Nanobody variants against a Nitrobacteraceae head-tail adaptor protein

This site on the head-tail adaptor protein from Nitrobacteraceae poses a problem of mixed chemistry. Its strands expose nonpolar side chains among polar and charged ones, and the adjoining loops carry both acids and bases. A binder must cover that surface while compensating the polar groups it removes from water.

Target sequence: MRAGDLDRTIRIERATTTPNELGVPHAAWALVATMRAQVLQFATDDREGERGHTTDQTITFRTRWIDGVDLSNRVVYQDQPFTIRQIKEIGRRVGLDIVCERVGP

Starting nanobody sequence: QVQLQESGGGLVQPGGSLRLSCAASGFTYINYYYSWVRQAPGEGREWVSTIWFIKGRKYYADSVKGRFTIARDNVKNTLYLLMDSLKSDDTAVYYCARTDIVYNDVAYWGQGTQVTVSS

The predicted pose of the binder on its target:
Amino acid sequence: MRAGDLDRTIRIERATTTPNELGVPHAAWALVATMRAQVLQFATDDREGERGHTTDQTITFRTRWIDGVDLSNRVVYQDQPFTIRQIKEIGRRVGLDIVCERVGP
Amino acid sequence: QVQLQESGGGLVQPGGSLRLSCAASGFTYINYYYSWVRQAPGEGREWVSTIWFIKGRKYYADSVKGRFTIARDNVKNTLYLLMDSLKSDDTAVYYCARTDIVYNDVAYWGQGTQVTVSS
Repeated sequence: MRAGDLDRTIRIERATTTPNELGVPHAAWALVATMRAQVLQFATDDREGERGHTTDQTITFRTRWIDGVDLSNRVVYQDQPFTIRQIKEIGRRVGLDIVCERVGP
Repeated sequence: QVQLQESGGGLVQPGGSLRLSCAASGFTYINYYYSWVRQAPGEGREWVSTIWFIKGRKYYADSVKGRFTIARDNVKNTLYLLMDSLKSDDTAVYYCARTDIVYNDVAYWGQGTQVTVSS
């Protein structure tokens, strides 16, 4: 993995669950890291929205290795949040492939 | 589209117990809040319980603490609400809801199941 191939930028964020005054859990997202990334693949699947249209985007980001990223995190790319579906380690802590999905308008 | 389908409601005497189920089909992704919310006739919705599914953290409204237990069966992808020591003011339609916390505010609701606590 060459640094010049990492030509995009993503944010990795962590959720904190905070109950409000009524005890209802709410998620707040905080920055964990800003990472340089390569987009390895993407697909758009415009499948069924019952009402209200939905569009699935699947993007895999290749980054340098970083400890502590898991499926409870999210990725923000071009100001859009993405759900992490899978994290694959590349080599022995050389990099990560982060398989992400976005659903919705 | 994913559907949330509640079941297990019914008529029960005060002090009795029920187990509600919420089946969620078609998912392998697990980073959601799943919630039980109830609505008595002529009233607004009242939050009952939430589980942050991937972390396993559970949250309860004060009115149900110690009496209700939220749980999940990872194999069946099913959410439960175990209700003990039921009271008449627990009478309501109980909804299962899924909140996509990645987007902070998207909730999907089931159809509801009626719980009636009466002598």

All structures and binding effects here were computed, and only experiments could confirm them. Numbering is sequential along each chain and follows no antibody scheme. Each mutant was built from and compared with the running best, initially the starting nanobody. Residues belong to the binder unless identified as the target's.

The first mutant combined W52Q and Y59V in CDR2, where W52 had rested against target A15 and Y59 against target T17 and P25. Engineered into the running best, the pair was predicted to loosen binding greatly and was dropped. Neither new residue held a steady contact, suggesting that the smaller side chains could not cover the surface the rings had reached.

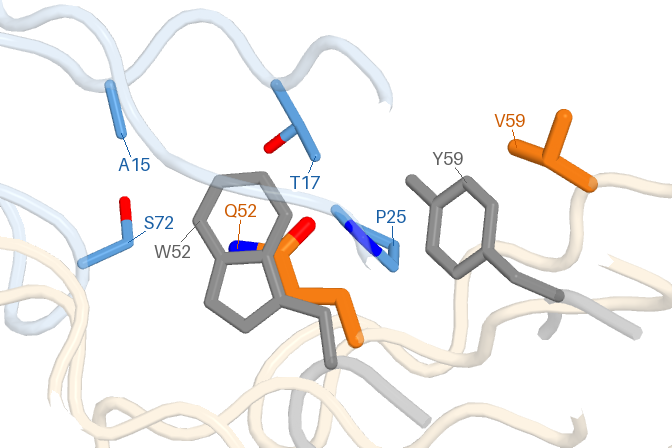
W52Q and Y59V near target A15, T17 and P25, with old side chains gray, new ones orange and target residues blue. Here and below, any dashes link polar atoms that lie close in one sampled model; a bond that most other predictions lack is treated as absent in the text.

Y103N and N104S altered CDR3. Y103 had lain against target P81 and hydrogen-bonded to the backbone of target V103, while N104 grazed target A27 and W29. With both applied, binding was expected to persist about unchanged, and the starting design stayed. S104 had no steady partner, but N103 touched target V103, and V102 gained contacts with target W29 and V103, perhaps offsetting the lost ring.

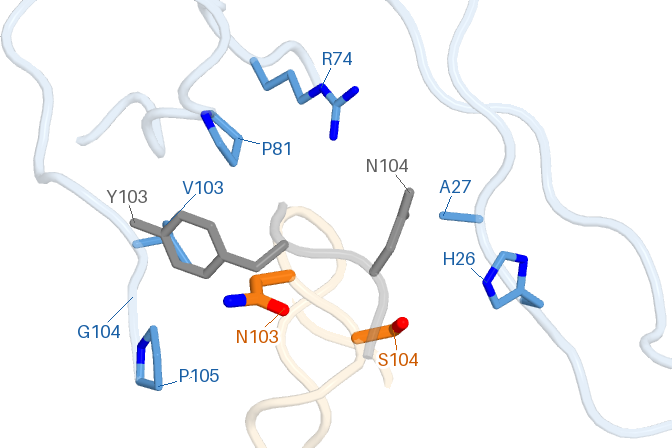
Y103N and N104S near target A27, P81 and V103.

Next came Y33T in CDR1 and V102N in CDR3. Y33 had hydrogen-bonded to target T17 and covered target P25, H26 and A27. V102 had made a backbone hydrogen bond to target R74 and touched target P81 and T83. The prediction: a worse binder, not retained. T33 made no steady contact and the pose shifted, although N102 hydrogen-bonded to target R74 and T83. Those bonds apparently could not replace the lost packing.

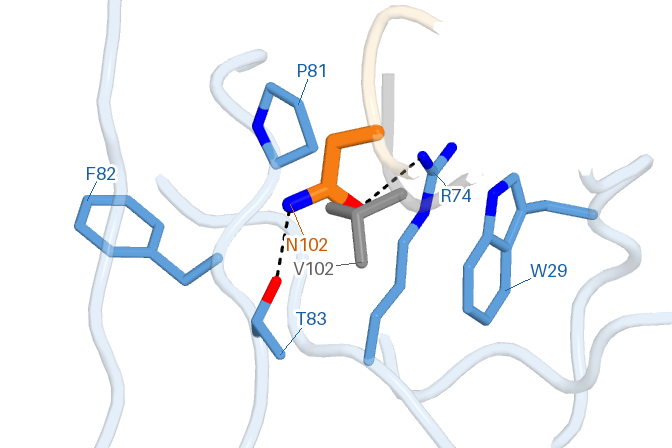
V102N near target R74, P81 and T83.

Y29D replaced a CDR1 ring lying against target T83 and R85, and T50V changed a CDR2 contact with target P25. In this variant, predicted recognition was far poorer than in the running best, and it was set aside. No reliable pose emerged, so contacts could not explain the loss.

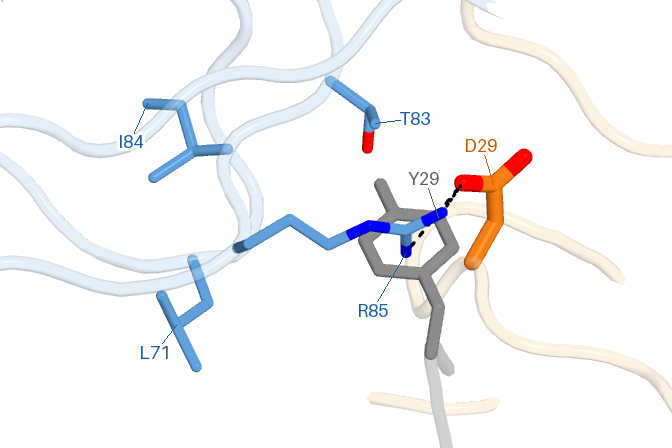
Y29D near target T83 and R85.

I101D and Y103V both fell in CDR3. I101 had touched target A27 and W29, with a backbone hydrogen bond to the latter, and Y103 had engaged target P81 and V103. The pair probably impaired binding, as modelled, and was dropped. In a shifted pose, D101 only brushed target W29 and R74, and binder V103 had no steady contact. Placing a carboxylate beside a largely nonpolar patch may have been costly.

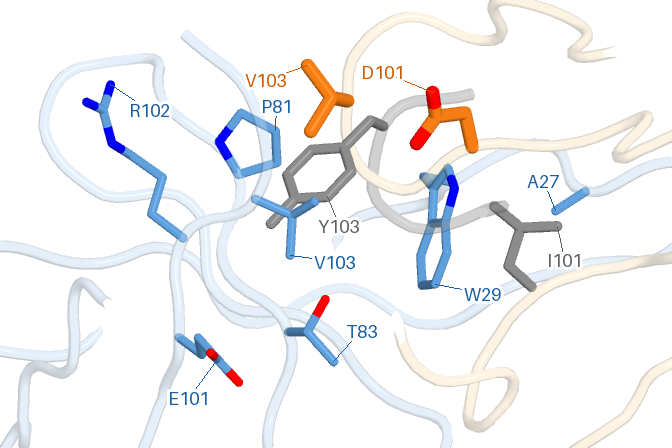
I101D and Y103V near target A27, W29, P81 and V103.

Y29E, N31F and Y59T came together. N31, in CDR1, had hydrogen-bonded to the backbone of target L71 and S72, while Y29 had met target T83 and R85, and Y59 target T17 and P25. My read of the prediction: probably a large loss in affinity, with nothing carried forward. The pose was too uncertain to assign a cause, though phenylalanine cannot supply an amide's hydrogen bonds.

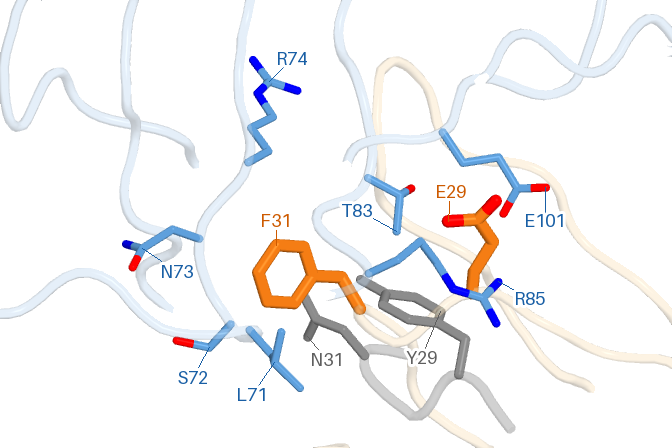
N31F and Y29E, laid onto the earlier design's pose, near target L71, S72, T83 and R85.

N31Q lengthened the amide that met target L71 and S72, and K55D reversed a CDR2 charge that had paired with target D70. Built into the running best, they loosened predicted binding severely and were discarded. The nanobody could not be placed with confidence, so repulsion from target D70 and an overlong amide remained only possibilities.

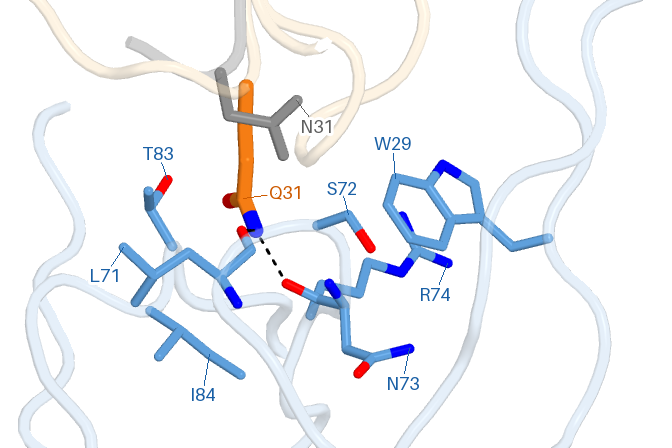
N31Q near target L71, S72 and N73.

F53V changed a CDR2 residue with no steady target contact, while I101A shortened the side chain against target A27 and W29. When both were applied, binding was expected to strengthen, and this mutant became the running best. A101 kept the backbone hydrogen bond to target W29 without the packing, and V53 stayed out of contact. Bulk at 101 thus seemed dispensable, but the contacts did not explain the gain.

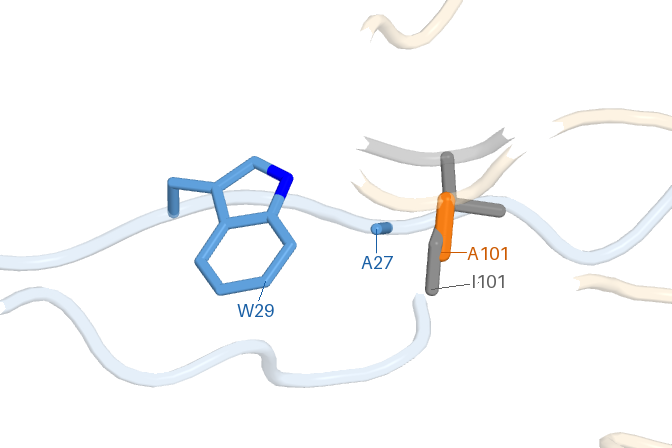
I101A near target A27 and W29.

Y32T and S35I changed CDR1 residues that had only skimmed target E50 and V24, respectively. The computed result: a far worse binder, not kept. T32 had no steady partner. I35 settled against target V24, but Y33 lost target H26 and A27, and Y29 lost target R85. The substitutions may have disturbed how the rest of CDR1 lay.

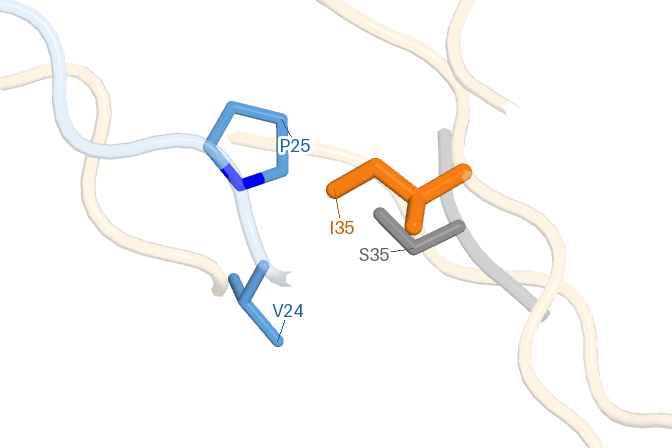
S35I near target V24 and P25.

F27V, Y59R and Y103F spanned all three CDRs. F27 had touched target E50, Y59 target T17 and P25, and Y103 target P81 and R102, with both tyrosines also making hydrogen bonds. In this variant, modelled recognition was far poorer, so the running best stood. V27 lost contact, R59 kept only target P25, and F103 lost the bond to target V103. Y33 also left target T17, so uncovering that threonine plausibly contributed.

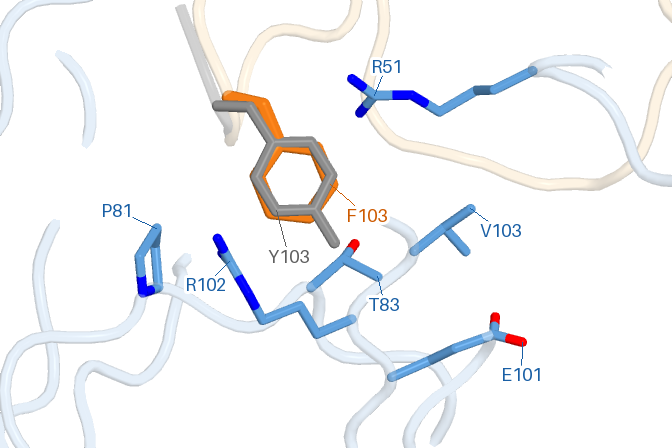
Y103F near target P81, R102 and V103.

Y29K replaced the ring against target T83 and R85, and D100N neutralized a CDR3 acid close to target E50. By the prediction, they probably made little difference to binding, and neither was kept. K29 formed a salt bridge with target E101, but the bridges from R98 to target E50 and from D105 to target R51 disappeared. The electrostatic gains and losses may have cancelled.

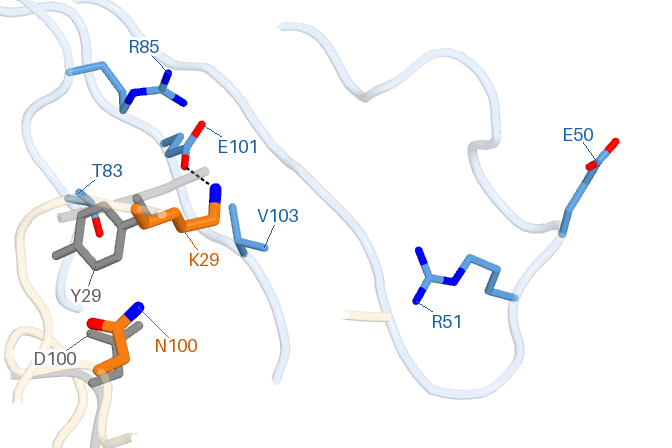
Y29K and D100N near target E50, R51, R85 and E101.

Y29E and Y34D added acids to CDR1, where Y29 had contacted target T83 and R85 and Y34 had no steady partner. My read of the model: probably a gain in affinity, making this the running best. E29 only grazed target R85 and D34 made no steady contact, but T28 gained a backbone hydrogen bond to target R85 and I30 reached target T83. A resettled loop may have outweighed the loss of the R98 and D105 salt bridges. Y29E had also appeared in a far poorer mutant, a warning against judging one substitution by its group.

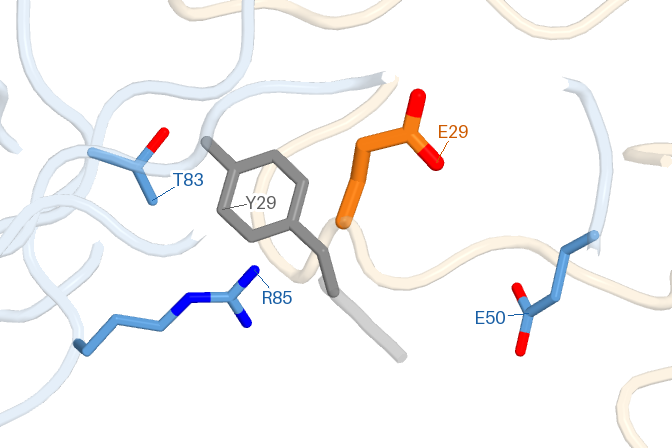
Y29E near target E50, T83 and R85.

E29L replaced the acid that brushed target R85, alongside R57E in CDR2 and Y108R in CDR3, where neither old residue had a steady contact. Engineered into the running best, the three were predicted to tighten binding and were carried forward. L29, V2 and F27 gathered against target E50, which also gained backbone hydrogen bonds from T28 and L29. E57 lightly touched target T17, and R108 target G49 and E50. A closer fit around target E50 was a plausible cause, though no substitution was isolated.

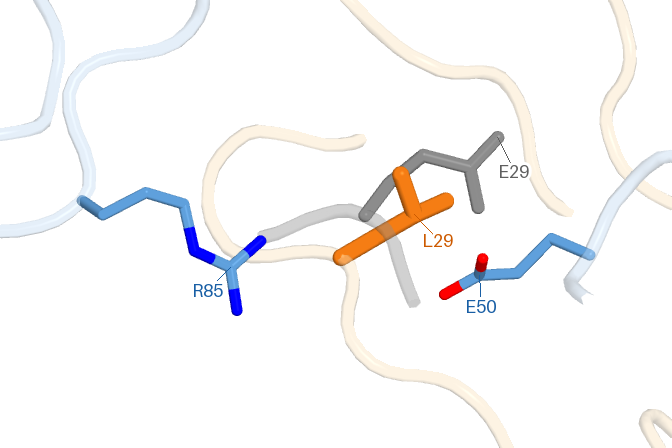
E29L near target E50 and R85.

F27H and T50V changed residues resting on target E50 and P25, respectively. With these applied, predicted binding held about steady, and the running best stayed. H27 lost its contact, while V50, similar in shape to threonine, still met target P25. The hydroxyl at 50 therefore seemed unnecessary in this background.

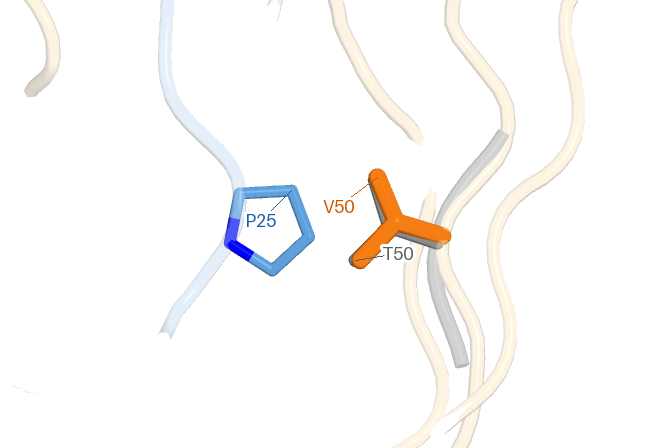
T50V beside target P25.

L29Y restored tyrosine where leucine had met target E50, and V102L enlarged the residue against target R74 and T83. The modelled verdict: a far worse binder, not adopted. Both positions kept their backbone hydrogen bonds, but Y29 lay on target T83 and R85, and L102 traded target T83 for target P81 and F82. I30, N31 and Y33 each lost an interaction, suggesting that the added bulk unsettled CDR1.

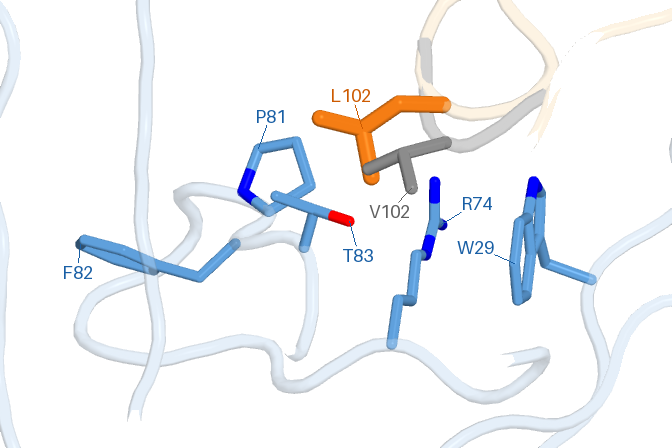
V102L near target R74, P81, F82 and T83.

Y33W enlarged the ring that covered target H26 and hydrogen-bonded to target T17 and A27, while V102T put a hydroxyl on the residue against target R74 and T83. In this variant, computed recognition was poorer than in the running best, and it was dropped. W33 still touched target T17 and A27 but bonded to neither, and D100 lost a salt bridge to target R51. A new hydrogen bond from T102 to target T83 apparently did not compensate.

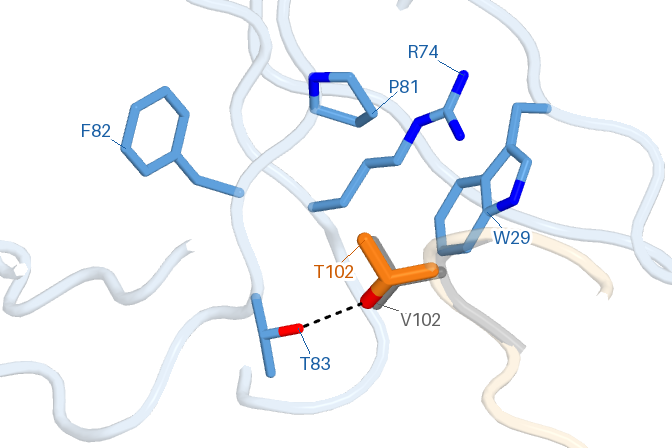
V102T near target R74, P81, F82 and T83.

The best design overall was the one produced by E29L, R57E and Y108R. It differed from the start by Y29L, Y34D, F53V, R57E, I101A and Y108R, and was predicted to bind far better, with a confidently modelled interface.

Final sequence: QVQLQESGGGLVQPGGSLRLSCAASGFTLINYYDSWVRQAPGEGREWVSTIWVIKGEKYYADSVKGRFTIARDNVKNTLYLLMDSLKSDDTAVYYCARTDAVYNDVARWGQGTQVTVSS

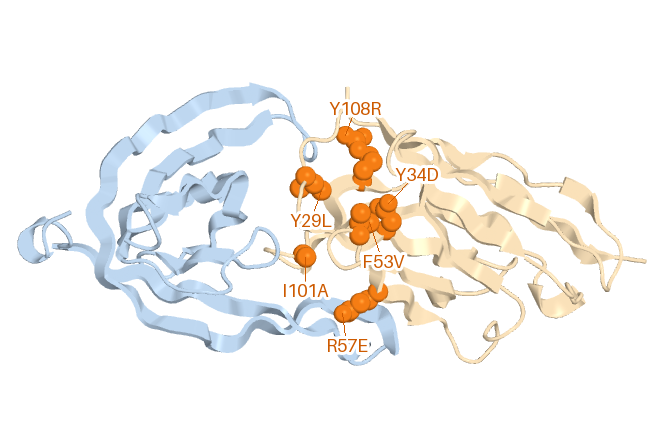
The final complex, with the target pale blue, the binder pale orange and side chains that differ from the start as orange spheres.

The predictions favored aromatic cover for target A15, T17 and P25 through A27, supplied by Y33, W52 and Y59 with framework W47 alongside. Tyrosine seemed to suit position 33 because it both packed and hydrogen-bonded. Every mutant that replaced Y33, W52 or Y59 fared worse, although each carried other substitutions too. In CDR3, the favored residues were a small alanine at 101 and a compact, nonpolar valine at 102, making backbone hydrogen bonds to target W29 and R74. In CDR1, they were T28 and L29 against target E50, and the short amide of N31 at target S72.

Positions 27, 29, 50 and 103 tolerated change in some combinations. Beyond keeping the aromatic cover, the predictions argued against an acid at 55 or 101, a larger residue at 31 or 35, and a polar or longer side chain at 102. Each of those cautions rested on combined substitutions, and single mutants would be needed to separate their effects.